This site on a single-stranded DNA-binding protein from Bacillales mixes charged and nonpolar side chains across helices and loops. An antibody Fv has to cover the nonpolar surface while compensating for the water it strips from nearby charges.

Target: MDCLKLAIQEVENLNPGEMFLVKDLFKGYEWNRLAIGDRRSLGALFLHEVKYGELSGVIEIGIKSSANQQQYKKR

Starting design: VH: QVQLVQSGAEVKKPGASVKVSCKAFGYTDTPYSIHWVRQAPGQGLEWVGWIIFHIGLTKYAQKFQGRVTMTRDTSISTAYMELSRLRSDDTAVYYCARPIRDPGGKLSYVWGQGTMVTVSS VL: DIQMTQSPSSVSASVGDRVTIACRASQDIYGYLNWYQQRPGKAPQLLIYAASSLASGVPSRFSGSGSGTDFTLTINSLQPEDFATYYCQQYYQRTRTFGGGTKLEIK

Backbone model:
């Protein structure tokens, strides 16, 4: 999953305390090119990495946005 | 049950490279990382790096940056760690390890048996 | 890199004793700390993760505490199988660093 790799790499560019959605790790046109199924898969795999993977020491799970999207916070 | 089996012991001269393999056996349908940890004789543990197996993304300890490369072959469930420009102080047992979760969600690690790498002139 | 300092480097104790082992990080690592046990000639085994969570299959006589920079592993009522070397490990910011280890020996 190339988009998961790109998302995890982009986390390095976030400052501590920044709130974000997974789509914020992409340029708008990069995100819009992803098929809907790929966006859903990316969301689930990113969350898995935050809960159980190598993002667990980096990213905190936040409250869902007003649009019911999972928010995250860089530590 | 998940098992990790590593390649056999290696003896190398300074300046050479070594590539250690770590083959996973058992059912695994969830994403996981492989960690590499080494231990020189009589010394403590030293983290070398990790690879997220299904995507190939790596992170290395600063000490090894530029000398270590971690790769994998998903078709044979095998991870590799290659260390180049070997020095005598790279003599160590090299372990691979992966996290697992029990049904209650508690973390554990499965470890390979270790691979002794001896670097001598 | 985040440096991890363990103390003491060794401790002698008897079966039934209570032992504490300390680990200090060079910067705030919040609660992103593991503890491992290593018996001679064996691979390490995870004991505690996230500073205080018991790993799978680990007896309740092991406990972890601390946050920020100062962490403690406690072993209540030592058993013969607990004589081993203990390592802390930080995993903040996707890197990992082990402490130097604490060898627990039978008195």
């Amino acid at each position: 999953m190339d988009c998961l790799k790109l998302a995890i790499q982009e986390v390095e560019n976030l400052n501590p305390g920044e709130m974000f959605l997974v789509k914020d790790l992409f340029k708008g046109y990069e995100w819009n090119r992803l098929a809907i199924g790929d966006r859903r898969s990316l969301g689930a795999l990113f969350l898995h990495e935050v809960k159980y993977g190598e993002l667990s020491g980096v990213i905190e799970i936040g409250i869902k946005s007003s649009a019911n999207q999972q928010q995250y916070k860089k530590r | 049950q998940v098992q990790l089996v590593q390649s056999g012991a290696e003896v190398k001269k300074p300046g050479a490279s070594v590539k250690v393999s770590c083959k996973a056996f058992g059912y695994t349908d969830t994403p996981y990382s492989i960690h590499w940890v080494r231990q020189a004789p009589g010394q403590g543990l030293e983290w070398v790096g990790w690879i997220i197996f299904h995507i190939g993304l790596t992170k290395y300890a600063q000490k090894f940056q530029g000398r270590v490369t971690m790769t994998r072959d998903t078709s044979i469930s095998t991870a590799y760690m290659e260390l180049s420009r070997l020095r005598s102080d790279d003599t160590a047992v090299y372990y691979c390890a992966r996290p697992i979760r029990d049904p209650g969600g508690k973390l554990s690690y499965v470890w390979g048996q270790g691979t002794m790498v001896t670097v001598s002139s | 890199d985040i440096q991890m300092t363990q103390s003491p480097s060794s401790v002698s104790a008897s079966v039934g004793d209570r032992v504490t082992i300390a680990c200090r990080a060079s910067q705030d690592i919040y609660g992103y700390l593991n503890w491992y046990q290593q018996r001679p000639g064996k691979a390490p085994q995870l004991l505690i993760y996230a500073a205080s969570s018991l790993a799978s299959g680990v007896p309740s006589r092991f406990s972890g505490s601390g946050s920020g920079t100062d962490f403690t592993l406690t072993i209540n009522s030592l058993q013969p199988e607990d004589f081993a070397t203990y390592y802390c490990q930080q995993y903040y910011q996707r890197t990992r660093t082990f402490g130097g280890g604490t060898k627990l020996e039978i008195k």

All structures and binding changes are computed predictions, not measurements. Numbering is sequential along each chain. Binder residues are marked VH or VL, and unmarked residues belong to the target.

## Variant 1

VH L57Q + R101I replaces a leucine lying against K5, I8 and Q9 and an arginine resting on Y52. Predicted binding after these swaps is much weaker than for the starting design. The variant cannot be placed reliably on the target, so its contacts are unknown and neither swap can be singled out.

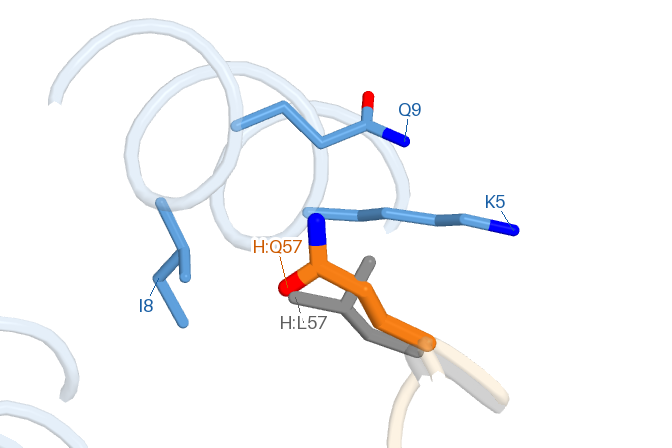
VH L57Q is overlaid on the earlier pose near K5, I8 and Q9, with the old side chain gray, the new one orange and target residues blue. The close-ups each come from a single predicted structure, whose polar contacts are dashed; some don't hold up in repeat predictions, and the text doesn't count them.

## Variant 2

VH K59H changes the CDR-H2 lysine that forms a salt bridge with E12. After the swap, the binder is predicted to hold the target far more loosely than the starting design does. Histidine is shorter and mostly neutral, so it probably cannot maintain the charge pair.

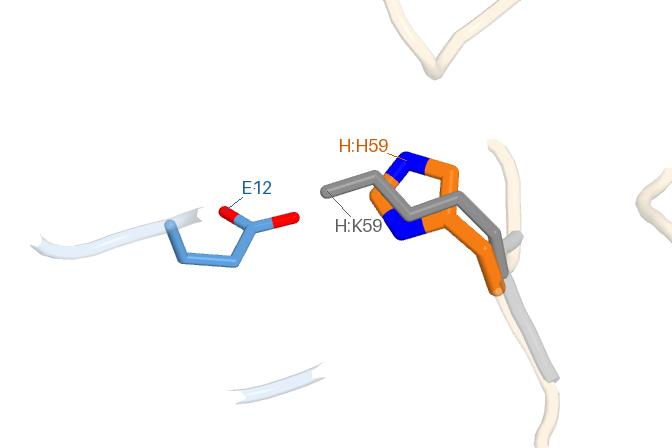
VH K59H is overlaid on the earlier pose beside E12.

## Variant 3

VL R94F replaces a CDR-L3 arginine that touches E12 and V58 and forms a salt bridge with E12. The variant's predicted affinity decreases sharply. No dependable complex emerges, but a rigid aromatic ring may fit poorly where a flexible chain lay.

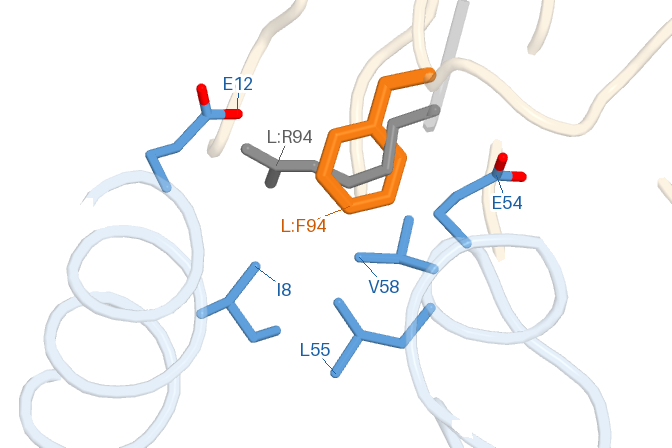
VL R94F is overlaid on the earlier pose among I8, E12, E54, L55 and V58.

## Variant 4

VL Q93T + R94M changes the same arginine along with its neighbor, a glutamine that only grazes G57. With this pair, modelled binding gets much worse, and the new contacts are uncertain. Threonine branches close to the backbone and might reshape CDR-L3, but this variant does not separate the two swaps.

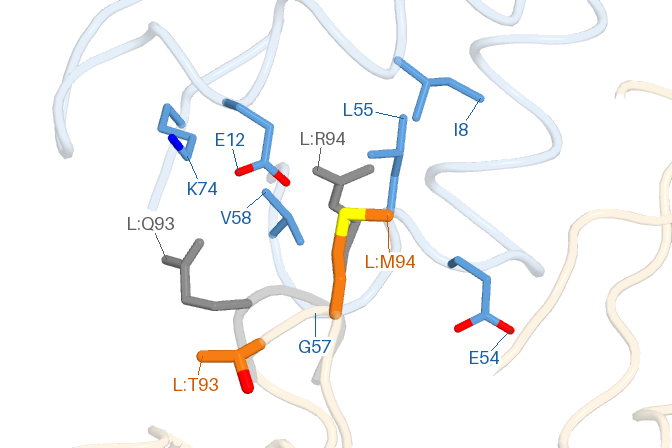
VL Q93T + R94M is overlaid on the earlier pose near E12, L55, G57 and V58.

## Variant 5

VH W50L + I55W alters two CDR-H2 residues: a tryptophan that lies against E54 and hydrogen-bonds to it, and an isoleucine touching M1, L4 and K5. The predicted outcome is a steep decline in binding. Leucine may leave E54 poorly covered, the new tryptophan may crowd the target helix, or both.

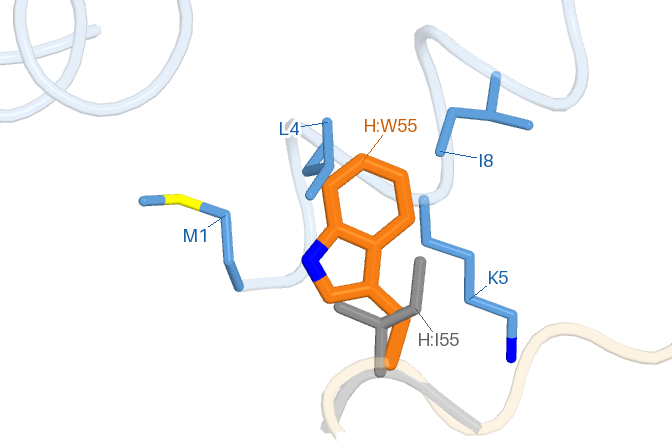
VH I55W is overlaid on the earlier pose near M1, L4, K5 and I8.

## Variant 6

VH P31T + R101G replaces the CDR-H1 proline against H48 and the CDR-H3 arginine against Y52. Computed binding after the swaps is much weaker. Losing proline and gaining glycine could loosen both loops, and glycine offers Y52 no side chain, although the individual effects are unresolved.

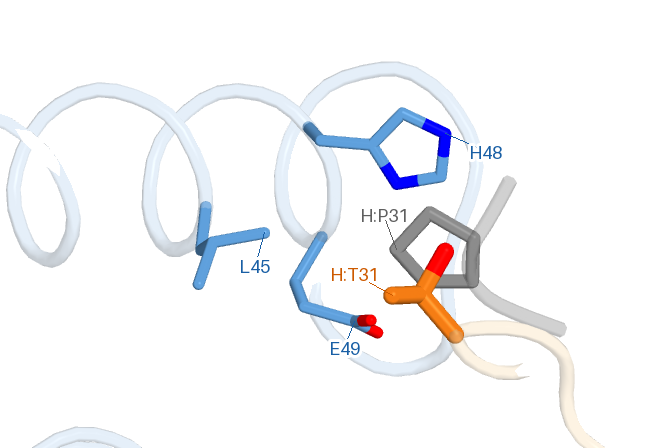
VH P31T is overlaid on the earlier pose near L45, H48 and E49.

## Variant 7

VH L57H changes only the leucine that meets K5, I8 and Q9. The binder is then expected to grip the target far more loosely than the starting design. A polar ring probably matches I8 and the hydrocarbon portions of K5 and Q9 less well than leucine does, and polarity may likewise count against the glutamine of variant 1.

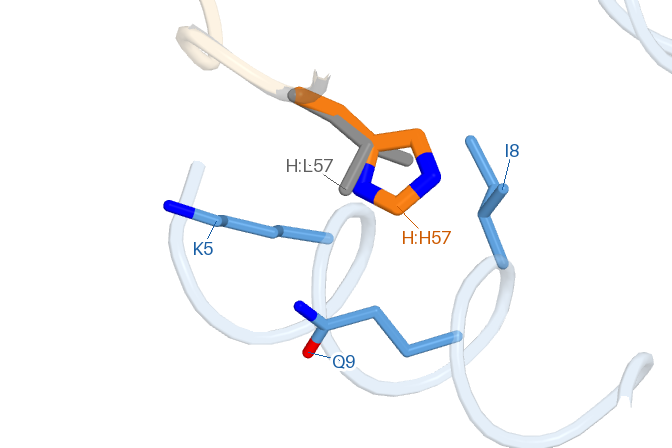
VH L57H is overlaid on the earlier pose beside K5, I8 and Q9.

## Variant 8

VH I52R puts a positive charge in place of a CDR-H2 isoleucine that contacts E54. The variant's computed affinity falls steeply, and no new salt bridge can be established. E54 already pairs with VL R96 and hydrogen-bonds to VH S33, VH H35 and VH W50, so there may be no room for another long, charged side chain.

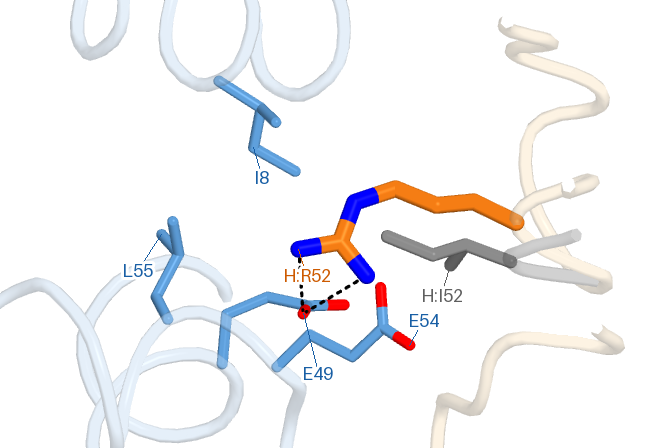
VH I52R is shown with I8, E49, E54 and L55.

## Variant 9

VH P31L exchanges the proline against H48 for a larger nonpolar residue. Here, predicted binding gets much worse. Because the swap stands alone, it suggests that nonpolar character is not enough, and that proline's compact shape or its restraint on the backbone matters.

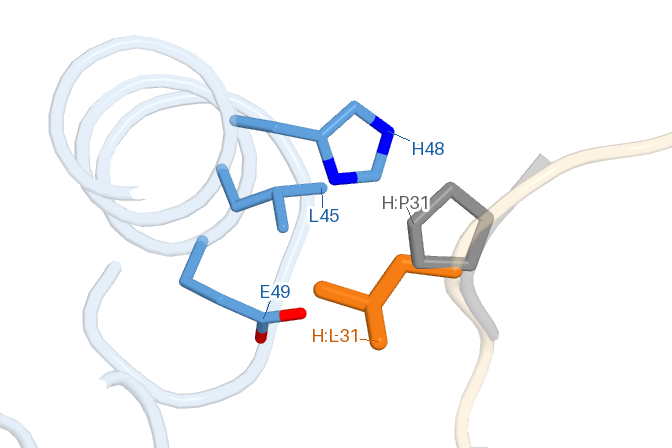
VH P31L is overlaid on the earlier pose near L45, H48 and E49.

## Variant 10

VH P31Y + I55V enlarges the residue facing H48 and trims the one touching M1, L4 and K5. The modelled result is a large decline in binding. Tyrosine may be too bulky and valine may leave a gap, but there is no trustworthy structure to decide between these explanations.

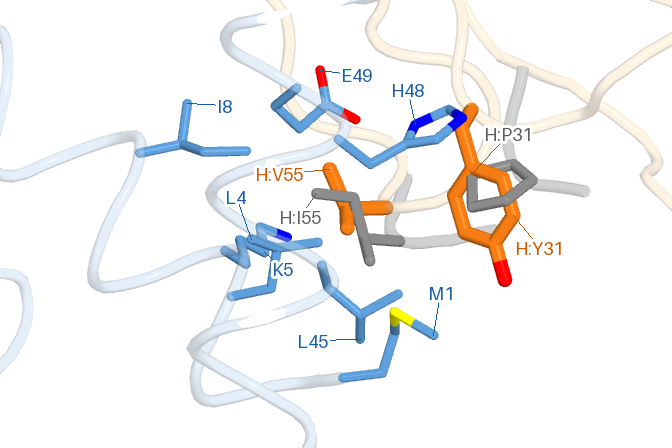
VH P31Y + I55V is shown with M1, L4, K5, I8, L45, H48 and E49.

## Variant 11

VH P31T + R101N places small polar residues at the contacts with H48 and Y52. Binding after these swaps is predicted to be much weaker, and the starting design remains the best design so far. Every variant lacking VH P31 fares badly, which points to the proline without excluding a cost from asparagine.

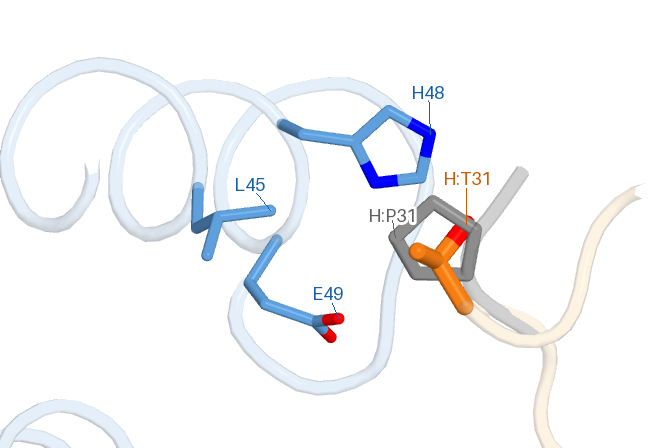
VH P31T is overlaid on the earlier pose beside L45, H48 and E49.

## Variant 12

VH R101Y replaces the arginine resting on Y52 with an aromatic residue. After the swap, the binder is predicted to hold the target more tightly than the starting design does. The tyrosine keeps the contact with Y52 and adds a hydrogen bond to its backbone, so a ring with a polar tip appears to suit this spot. The swap is carried forward.

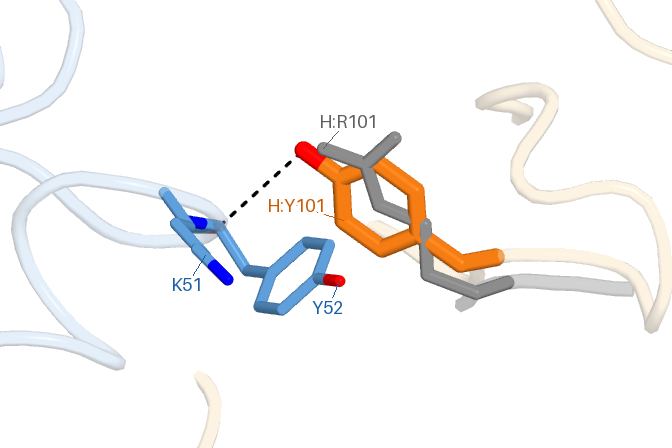
VH R101Y is shown with K51 and Y52.

## Variant 13

VL Y32R + Y92G removes two tyrosines. The first, in CDR-L1, lies against S56 and G57, while the second, in CDR-L3, touches R75 and hydrogen-bonds to its backbone. The variant's predicted affinity increases over the best design so far.

VL R32 hydrogen-bonds to the S56 backbone and contacts G57 and R75, despite sharing the positive charge of R75. VL G92 gives up the bond to R75 and only brushes G57 and V58, while VL R94 gains a hydrogen bond to the I8 backbone. Removing the rings may let the VL loops settle differently, although neither swap can be credited alone. Both are kept alongside VH R101Y.

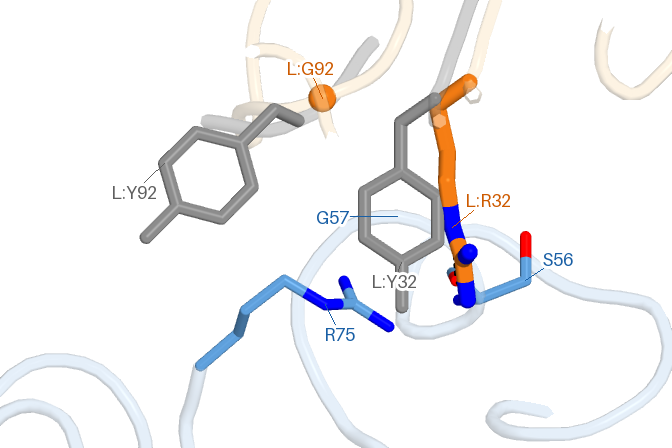
VL Y32R + Y92G is shown with S56, G57 and R75.

## Variant 14

VH Y101F removes the hydroxyl from the tyrosine that lies against Y52 and bonds to its backbone. With this swap, computed binding gets much worse than for the best design so far, and the binder's placement becomes uncertain. The ring alone seems insufficient, perhaps because the hydroxyl helps position it beside the polar backbone.

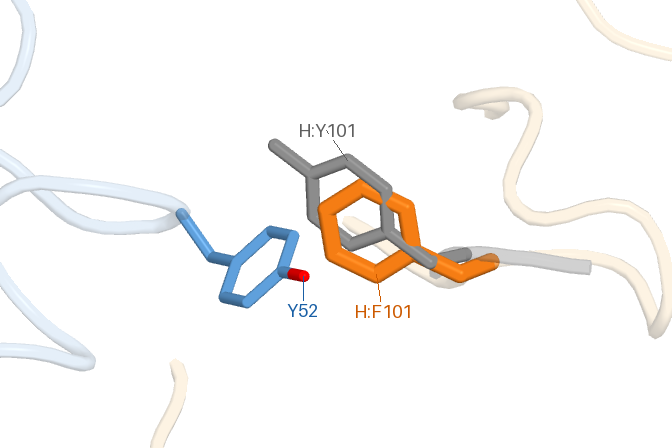
VH Y101F is overlaid on the earlier pose beside Y52.

## Variant 15

VH H54I + I55F changes adjacent CDR-H2 residues, a histidine touching M1 and the isoleucine against M1, L4 and K5. The expected outcome is a severe decline in binding. As with tryptophan in variant 5, an aromatic ring at VH 55 may be too large, but that position is never changed alone.

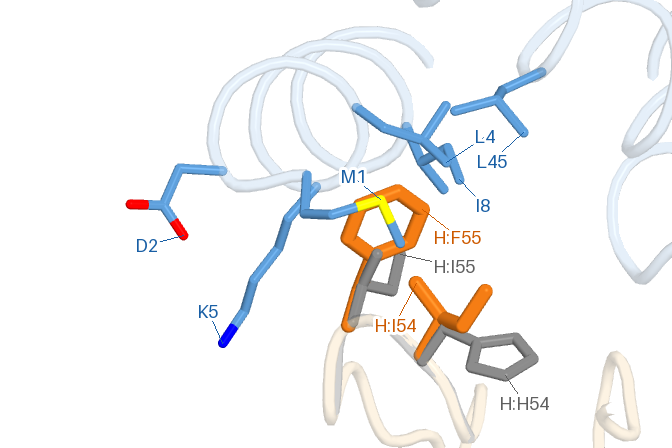
VH H54I + I55F is overlaid on the earlier pose near M1, D2, L4, K5, I8 and L45.

## Variant 16

VH S33K + L57I replaces the CDR-H1 serine hydrogen-bonded to E54 and the leucine on K5, I8 and Q9. Modelled binding after the swaps is much weaker. Lysine may overfill the space around E54, as suspected for arginine in variant 8, and isoleucine's different branching could also disturb the helix contact.

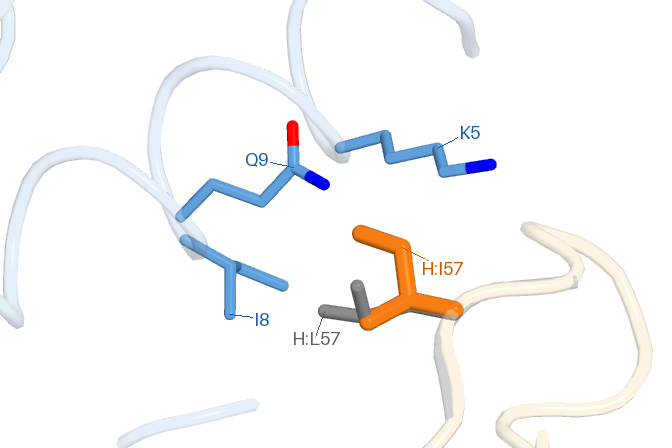
VH L57I is overlaid on the earlier pose beside K5, I8 and Q9.

## Variant 17

VL R94M is made on variant 13, still the best design so far. There the arginine contacts E12 and V58, forms a salt bridge with E12 and hydrogen-bonds to the I8 backbone. After the swap, the binder is predicted to hold the target far more tightly, and the swap is kept.

Methionine lies against E12, V58 and now L55, and VL Y30 gains a hydrogen bond to the R75 backbone. The arginine's polar contacts disappear, as do the hydrogen bonds from VH W50 to E54 and from VL R32 to S56. A flexible, nonpolar fit against L55 and V58 plausibly outweighs these losses. The same swap fares badly in variant 4, where it comes with VL Q93T and lacks the three swaps adopted since; either difference could be responsible.

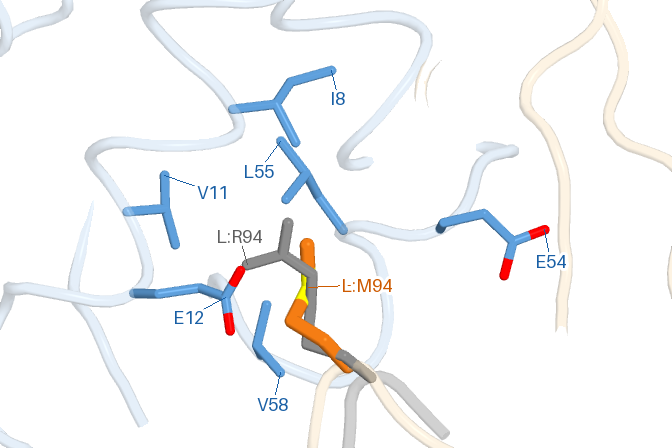
VL R94M is shown with I8, V11, E12, E54, L55 and V58.

## What the predictions favor

The best design overall is variant 17, which carries VH R101Y and VL Y32R + Y92G + R94M. Its interface is modelled with confidence, and its predicted binding is far stronger than that of the starting design.

Final design: VH: QVQLVQSGAEVKKPGASVKVSCKAFGYTDTPYSIHWVRQAPGQGLEWVGWIIFHIGLTKYAQKFQGRVTMTRDTSISTAYMELSRLRSDDTAVYYCARPIYDPGGKLSYVWGQGTMVTVSS VL: DIQMTQSPSSVSASVGDRVTIACRASQDIYGRLNWYQQRPGKAPQLLIYAASSLASGVPSRFSGSGSGTDFTLTINSLQPEDFATYYCQQYGQMTRTFGGGTKLEIK

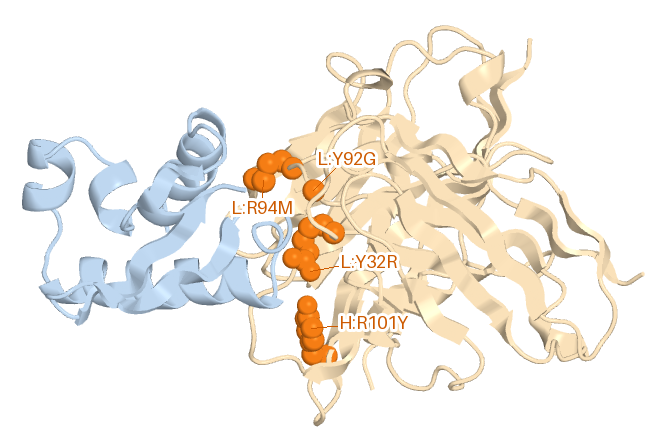
The final complex is shown with the target pale blue, the binder pale orange and the side chains that differ from the start as orange spheres.

The predictions favor a close-fitting polar center around E54, with hydrogen bonds from VH S33 and VH H35, a salt bridge from VL R96, and cover from VH W50 and VH I52. E12 is best served by keeping lysine at VH 59. Along the helices, the preferred side chains are aliphatic: VH P31 against H48, VH I55 against L4 and K5, and VH L57 against K5, I8 and Q9.

At VH 101, tyrosine is favored over arginine and phenylalanine, although its hydrogen bond to Y52 is absent from the final model, leaving the hydroxyl's role uncertain. At VL 94, flexible, nonpolar methionine is favored against L55 and V58, at least alongside VH Y101, VL R32 and VL G92. Nearby, VL Y30, VL R32 and VL Y91 cover G57 and R75.

The predictions argue against forcing more long, positive side chains toward E54, making VH 57 polar, replacing VH P31 or, on the starting design, placing phenylalanine at VL 94. Aromatic residues at VH 55 also look unfavorable, though that evidence comes only from paired swaps.